The starting design is an antibody Fv that sits on a largely helical, positively charged face of small ribosomal subunit protein bS20 from Puia dinghuensis. All structures and outcomes here are computed, and none has been measured.

Target: MANHKATKKDVRQAEKRRDRNRYYGKTTRNAIRDLRAIKEQKEAGEKMPEVASMIDKLAKKGVIHKNKAANLKSKLARKVNSLAAAK

Starting design: VH: QVQLVQSGAEVKKPGASVKVSCKASGYTFDDSAINWVRQATGQGLEWMGGMDLLFDRTGYAQKFQGRVTMTTNTAISTAYMELSSLRSEDTAVYYCVRAYRYDIPGGTADALDPWGQGTLVTVSS VL: QSVLTQPPSASGTPGQRVTISCSGSSSIMGGYDLSWYQQLPGTAPKLLIYSYNNRASGVPDRFSGSKSGTSASLAIGGLQSEDEADYYCAAGDDGFGTDWVFGGGTRLTVL

A model of the two together, with the target as the first chain:
């Protein structure tokens, strides 16, 4: 006997949430990698707010812990600032 | 050269635990995920779990939940996999492997590269 | 049972083209990246193909991959004796890199 319709719906909703979290995880990972590859301070500084917003969104959605989000943003900010210091 | 170098072979009795190490070199260790995959003799590859160091996320295959612990020491670029309550069925070669993001048209894709050399764990009475 | 299904064996003679299939559910094949691995006897697996049809560095052109619906294929043209190995497909979570499934593997014999 097939399960209740609510059980099938619950499985599909969980899969959709997993797929959306995977999508945002991937795009944020890629944005972080792209930011880390920028060598010019001005360009990196212009990109930093967008990447920080993406990291904060992951934390708001519960995909990562807020403390990890804060640590990651701090590390990225230091990287961006180091480009200016190298000049 | 990107490399993963694993600890040596282990012989264990049933009920014991084993901890395999995996030292990474040639890339930024905390930018990638490290996964553990095992292979019993003459059998296929079985994913055990992995750690995403960028976002600090760990996932275990259901089969190993409660028996496996995966940790890292980022200061020495080393990952560890500990499997407890060993049984003879746990006799296998254990691999660590990096999940790397490749550029493709229109985005990126992950694949497993490189693999460690493998660590034979033998569980016998 | 494997979430990704491969034939347990395949064979060919030198110079022939051999195809190995990998099939899975629409959620796996539509949502995850699929890659192919070669495992020579006594060695660790080696990446051949990532994202269905992209060759890894150093992989000969005679290896190619493709996708159709819920199925992927690895093709080996100009078969050589050194191609005798086990071949695995794997699907992985491209968000976090920590959720992987493997096909059961295909043992390729070069006759």

H: and L: mark the binder's heavy and light chains, each numbered sequentially, and target residues have no prefix. H:F55 nestles among G25, T28, R29, I32, L58, I64 and L72, while the binder's aspartates pair with surrounding lysines and arginines. Each round edits the template, the best design so far.

Would H:D30P with L:G95Y hurt the binder's grip? H:D30 forms a salt bridge with K75, and the L:G95 backbone hydrogen-bonds to R29. Yes, predicted binding weakens sharply. No reliable pose emerges, so the cause is uncertain: proline removes a charge, and tyrosine may crowd the glycine's site.

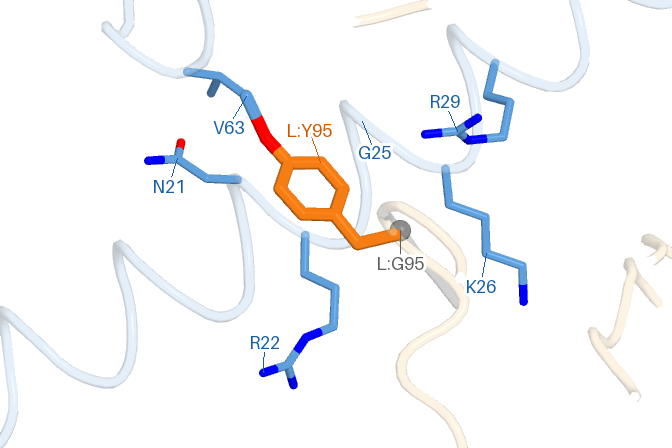
L:G95Y near R22, G25 and R29, with the old residue gray, the new one orange and the target's residues blue. These views use one predicted model apiece and draw its polar contacts as dashes; only those that persist from model to model count as bonds in the text.

Good or bad for binding: H:L54S with H:F55Y? H:L54 lies against R29 and I32, beside H:F55 in its hydrophobic patch. Very bad, by prediction. The complex cannot be modelled confidently. Serine may give up useful packing, but the edits cannot be judged separately here.

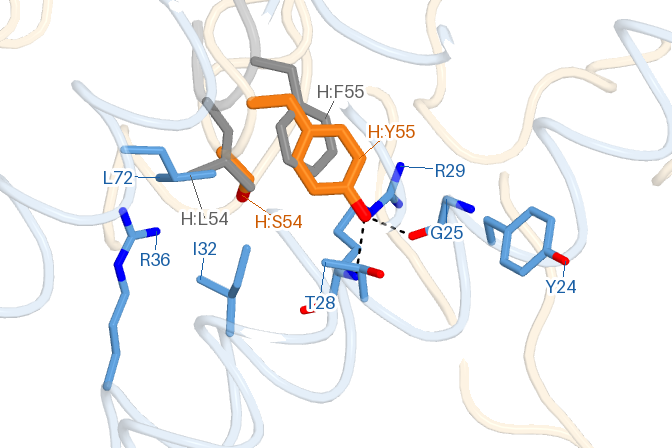
H:L54S and H:F55Y near G25, R29, I32 and L72.

How would H:P105G with H:T108S affect complex formation? H:P105 has no lasting target contact, while H:T108 hydrogen-bonds to K26 and N30. Complex formation is predicted to be disfavoured. Serine keeps only the hydrogen bond to N30, and contacts around R29 shift. Trading rigid proline for glycine may loosen the loop.

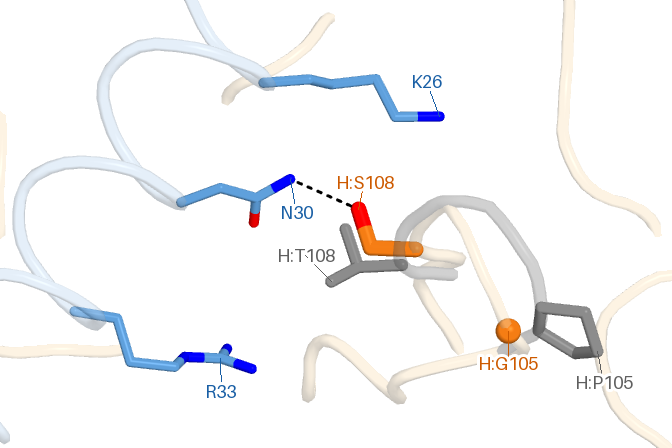
H:P105G and H:T108S with K26, N30 and R33.

Would H:D110E with L:F96E weaken the hold? H:D110 pairs with R29, and L:F96 covers N21, G25 and V63. Yes, predicted binding falls steeply. H:E110 makes no stable contact, and L:E96 pairs with R29. That salt bridge probably cannot replace the ring's packing.

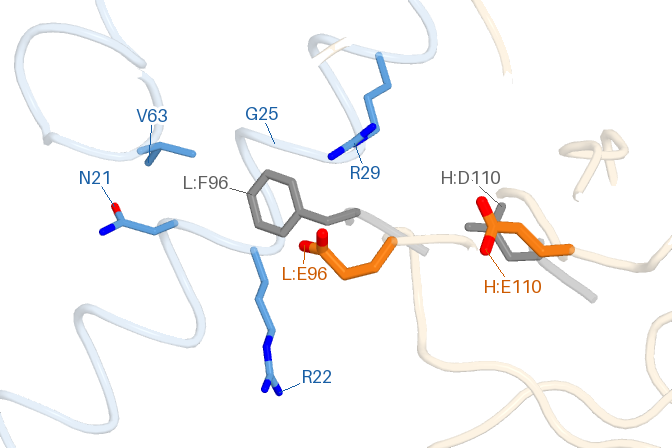
H:D110E and L:F96E near N21, G25, R29 and V63.

Good or bad: H:F55Y with H:R101M? H:F55 fills the hydrophobic patch, while H:R101 touches the like-charged R29 and R33. Good, in the prediction, and both edits enter the template. Tyrosine retains much of the packing and hydrogen-bonds to the backbone of G25 and R29. Methionine rests against R29, N30 and R33, plausibly relieving repulsion, and R29 switches partners from H:D110 to H:D52. Since tyrosine is tolerated here, H:L54S looks the likelier cause of the earlier loss.

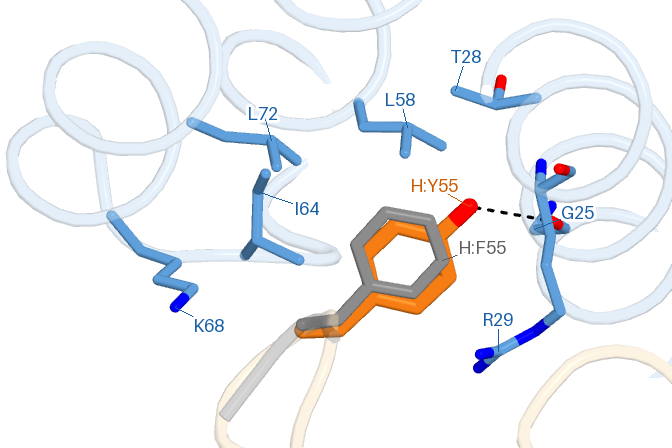
H:F55Y among G25, R29, L58, I64 and L72.

What would H:L53Q with L:G95T do to complex formation? H:L53 grazes K68, and L:G95 lightly touches R22, G25, K26 and R29. It is predicted to be strongly disfavoured. Glutamine finds no steady partner. Threonine contacts R22 and R29, but L:F96 loses its packing on G25, suggesting that the added side chain displaces its neighbour.

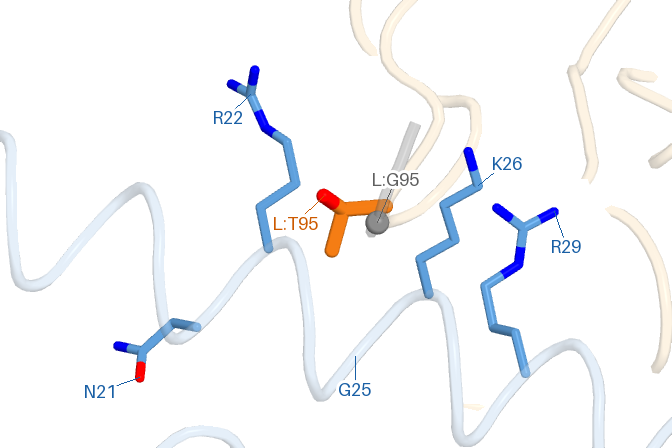
L:G95T beside R22, G25, K26 and R29.

Would H:Y55P with L:S27R hurt the grip? H:Y55 occupies the hydrophobic patch, whereas L:S27 only brushes E15 and R18. Yes, binding is expected to be much weaker. There is no trustworthy pose to inspect, but replacing the central ring with proline is the likelier culprit.

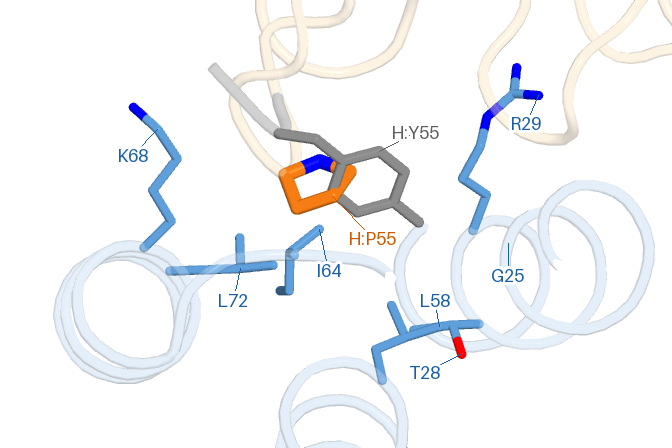
H:Y55P with G25, R29, L58 and I64.

Good or bad for binding: H:Y55F with H:T108G? H:Y55 bonds to the target backbone, and H:T108 contacts K26 and N30. Neither: predicted binding holds about steady, and the template stays. Phenylalanine still fills the patch, and glycine keeps the backbone bond to K26. Both the tyrosine hydroxyl and the threonine side chain appear dispensable.

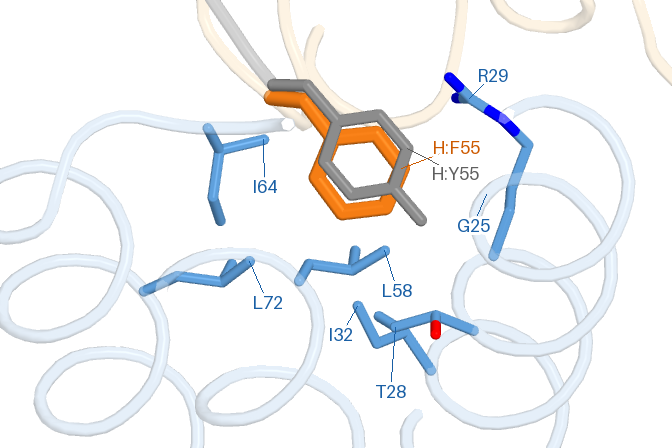
H:Y55F among T28, R29, I32, L58, I64 and L72.

How would the complex fare with H:D31W and H:L54Q? H:D31 pairs with R36 and bonds to R29, while H:L54 leans on R29 and I32. Its formation is predicted to be heavily disfavoured. The binder's placement is uncertain, though losing a salt bridge and a nonpolar contact together could explain the drop.

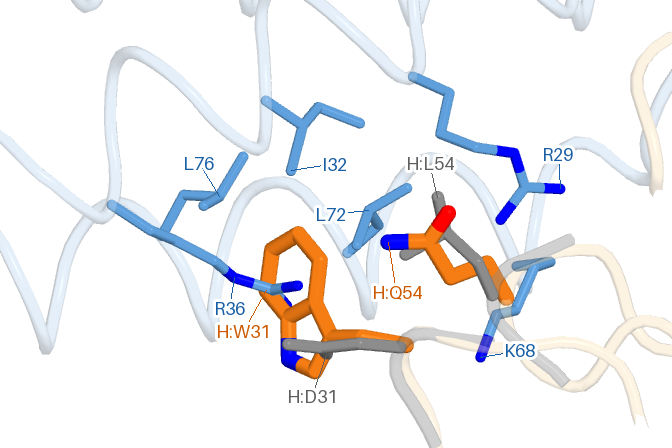
H:D31W and H:L54Q, laid onto the earlier design's pose, near R29, I32 and R36.

Would L:G30R with L:D94K loosen the hold on this positive target? L:G30 has no stable contact, and L:D94 now only skims R22. No, predicted binding improves, and both edits carry forward. The arginine has no steady partner and the lysine merely grazes K26, so the contacts do not explain the gain.

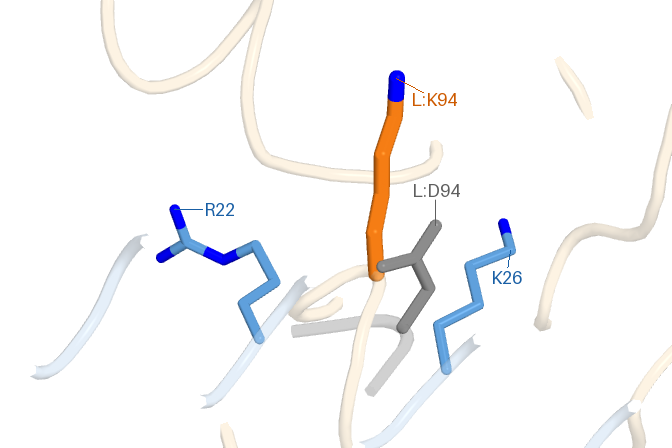
L:D94K near R22 and K26.

Good or bad: L:D93N with L:G95D? L:D93 forms salt bridges with R18 and R22, and L:G95 brushes the helix around G25. Bad, by prediction. Asparagine exchanges those bridges for a backbone bond to K26. The new aspartate presses against G25 and V63, while L:F96 loses N21 and G25. Lost charge pairing and a displaced ring may both contribute.

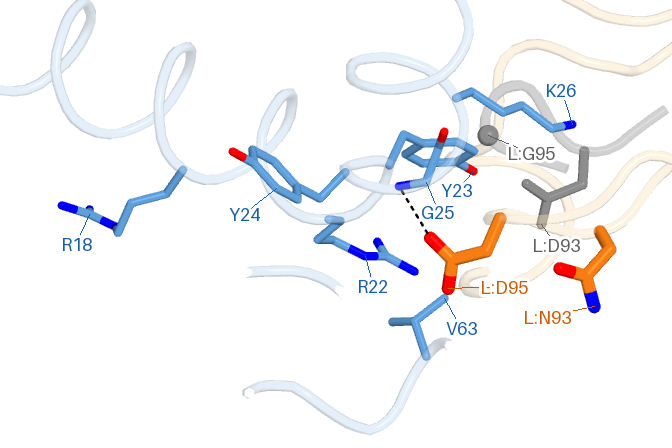
L:D93N and L:G95D near R18, R22, G25 and V63.

What would the reversions H:M101R and L:K94D do to complex formation? H:M101 lies along R29, N30 and R33, and L:K94 grazes K26. It is predicted to be disfavoured. Although the aspartate gains a salt bridge with K26, the arginine again puts positive charge beside R29, which plausibly outweighs it.

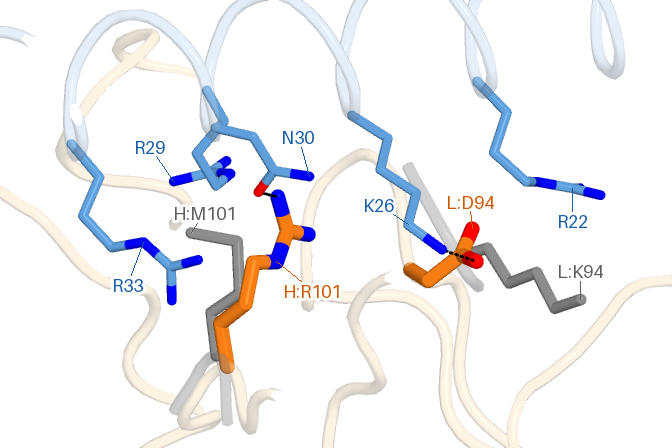
H:M101R and L:K94D with K26, R29, N30 and R33.

Would H:I104T with H:D110F hurt the grip? Neither old residue steadily touches the target in this template. No, binding is predicted to improve, and both edits are kept. Threonine makes no lasting contact, but phenylalanine settles against R29, and L:R30 gains a salt bridge with D19. Aromatic rings suit arginine's flat, charged end, a possible explanation, although neither edit is tested alone.

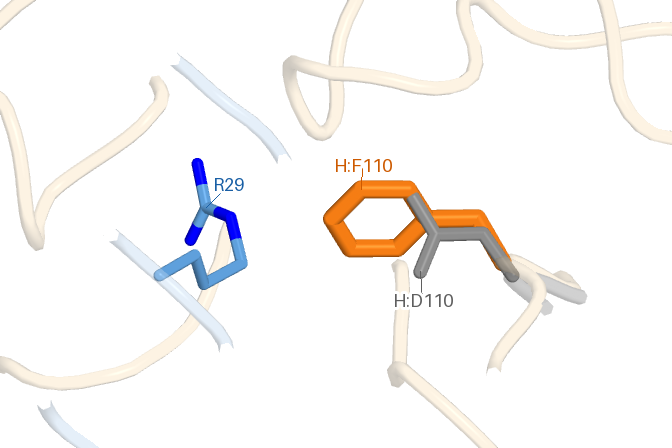
H:D110F beside R29.

Good or bad for binding: H:Y55L with H:R57S? H:Y55 contacts G25, R29, L58 and I64, and H:R57 hydrogen-bonds to the V63 backbone. Very bad, as modelled. Leucine packs against G25 alone and serine loses the bond, so both may be too short for their sites.

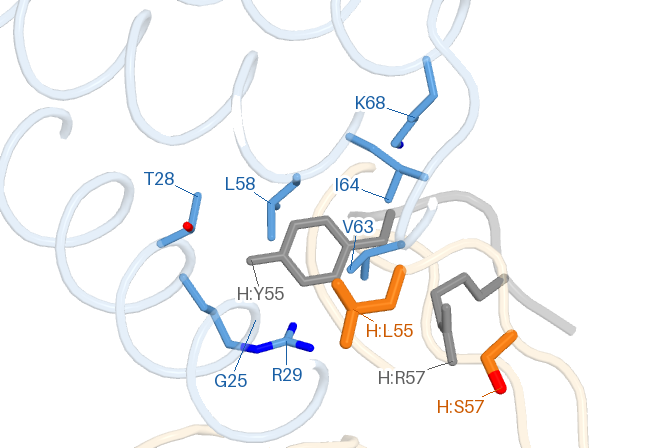
H:Y55L and H:R57S near G25, L58, V63 and I64.

How would H:L53Y with H:L54N affect complex formation? H:L53 skims K68, and H:L54 rests on R29. It is predicted to be strongly disfavoured. Tyrosine has no stable contact and asparagine still touches R29, so the contacts explain little, though the result fits a preference for leucine over polar residues at H:54.

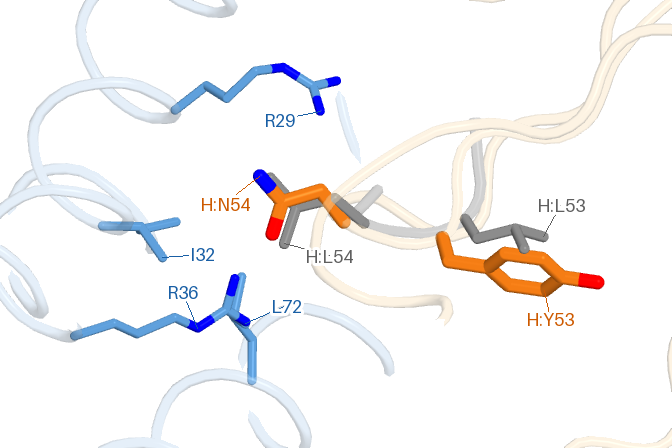
H:L53Y and H:L54N near R29, I32 and R36.

The best design carries H:F55Y, H:R101M, H:I104T, H:D110F, L:G30R and L:D94K. It has a confidently modelled interface and is predicted to bind far better than the start.

Final design: VH: QVQLVQSGAEVKKPGASVKVSCKASGYTFDDSAINWVRQATGQGLEWMGGMDLLYDRTGYAQKFQGRVTMTTNTAISTAYMELSSLRSEDTAVYYCVRAYMYDTPGGTAFALDPWGQGTLVTVSS VL: QSVLTQPPSASGTPGQRVTISCSGSSSIMRGYDLSWYQQLPGTAPKLLIYSYNNRASGVPDRFSGSKSGTSASLAIGGLQSEDEADYYCAAGDKGFGTDWVFGGGTRLTVL

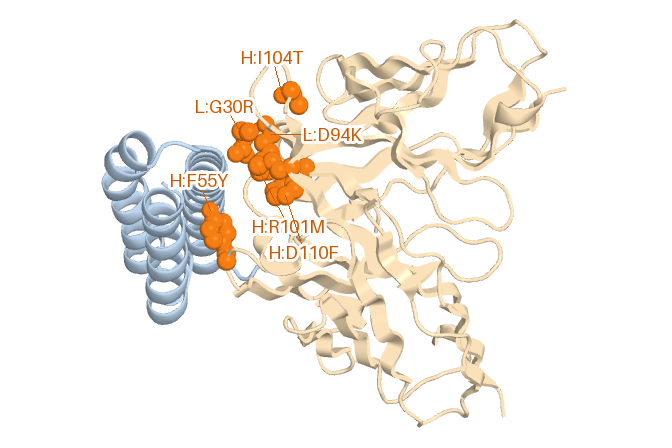
The final complex, with the target pale blue, the binder pale orange and side chains that differ from the start as orange spheres.

Against this target, the predictions favour an aromatic core: tyrosine or phenylalanine at H:55 against L58 and I64, and L:F96 over N21, G25 and V63. Around R29 they favour nonpolar packing from H:L54, H:M101 and H:F110, with H:D52 supplying the opposite charge. The best design also keeps H:D30, H:D31, H:D103 and L:D93 paired with K75, R36, R33 and R22 respectively, and H:R57 bonded to the V63 backbone. Positive charge is acceptable in places, as where L:R30 meets D19.

Because the edits come in pairs, preferences at single positions remain inferences. With that caution, the predictions argue against polar replacements at H:54, losing the ring at H:55 or L:96, anything larger than glycine at L:95, and arginine at H:101 beside R29.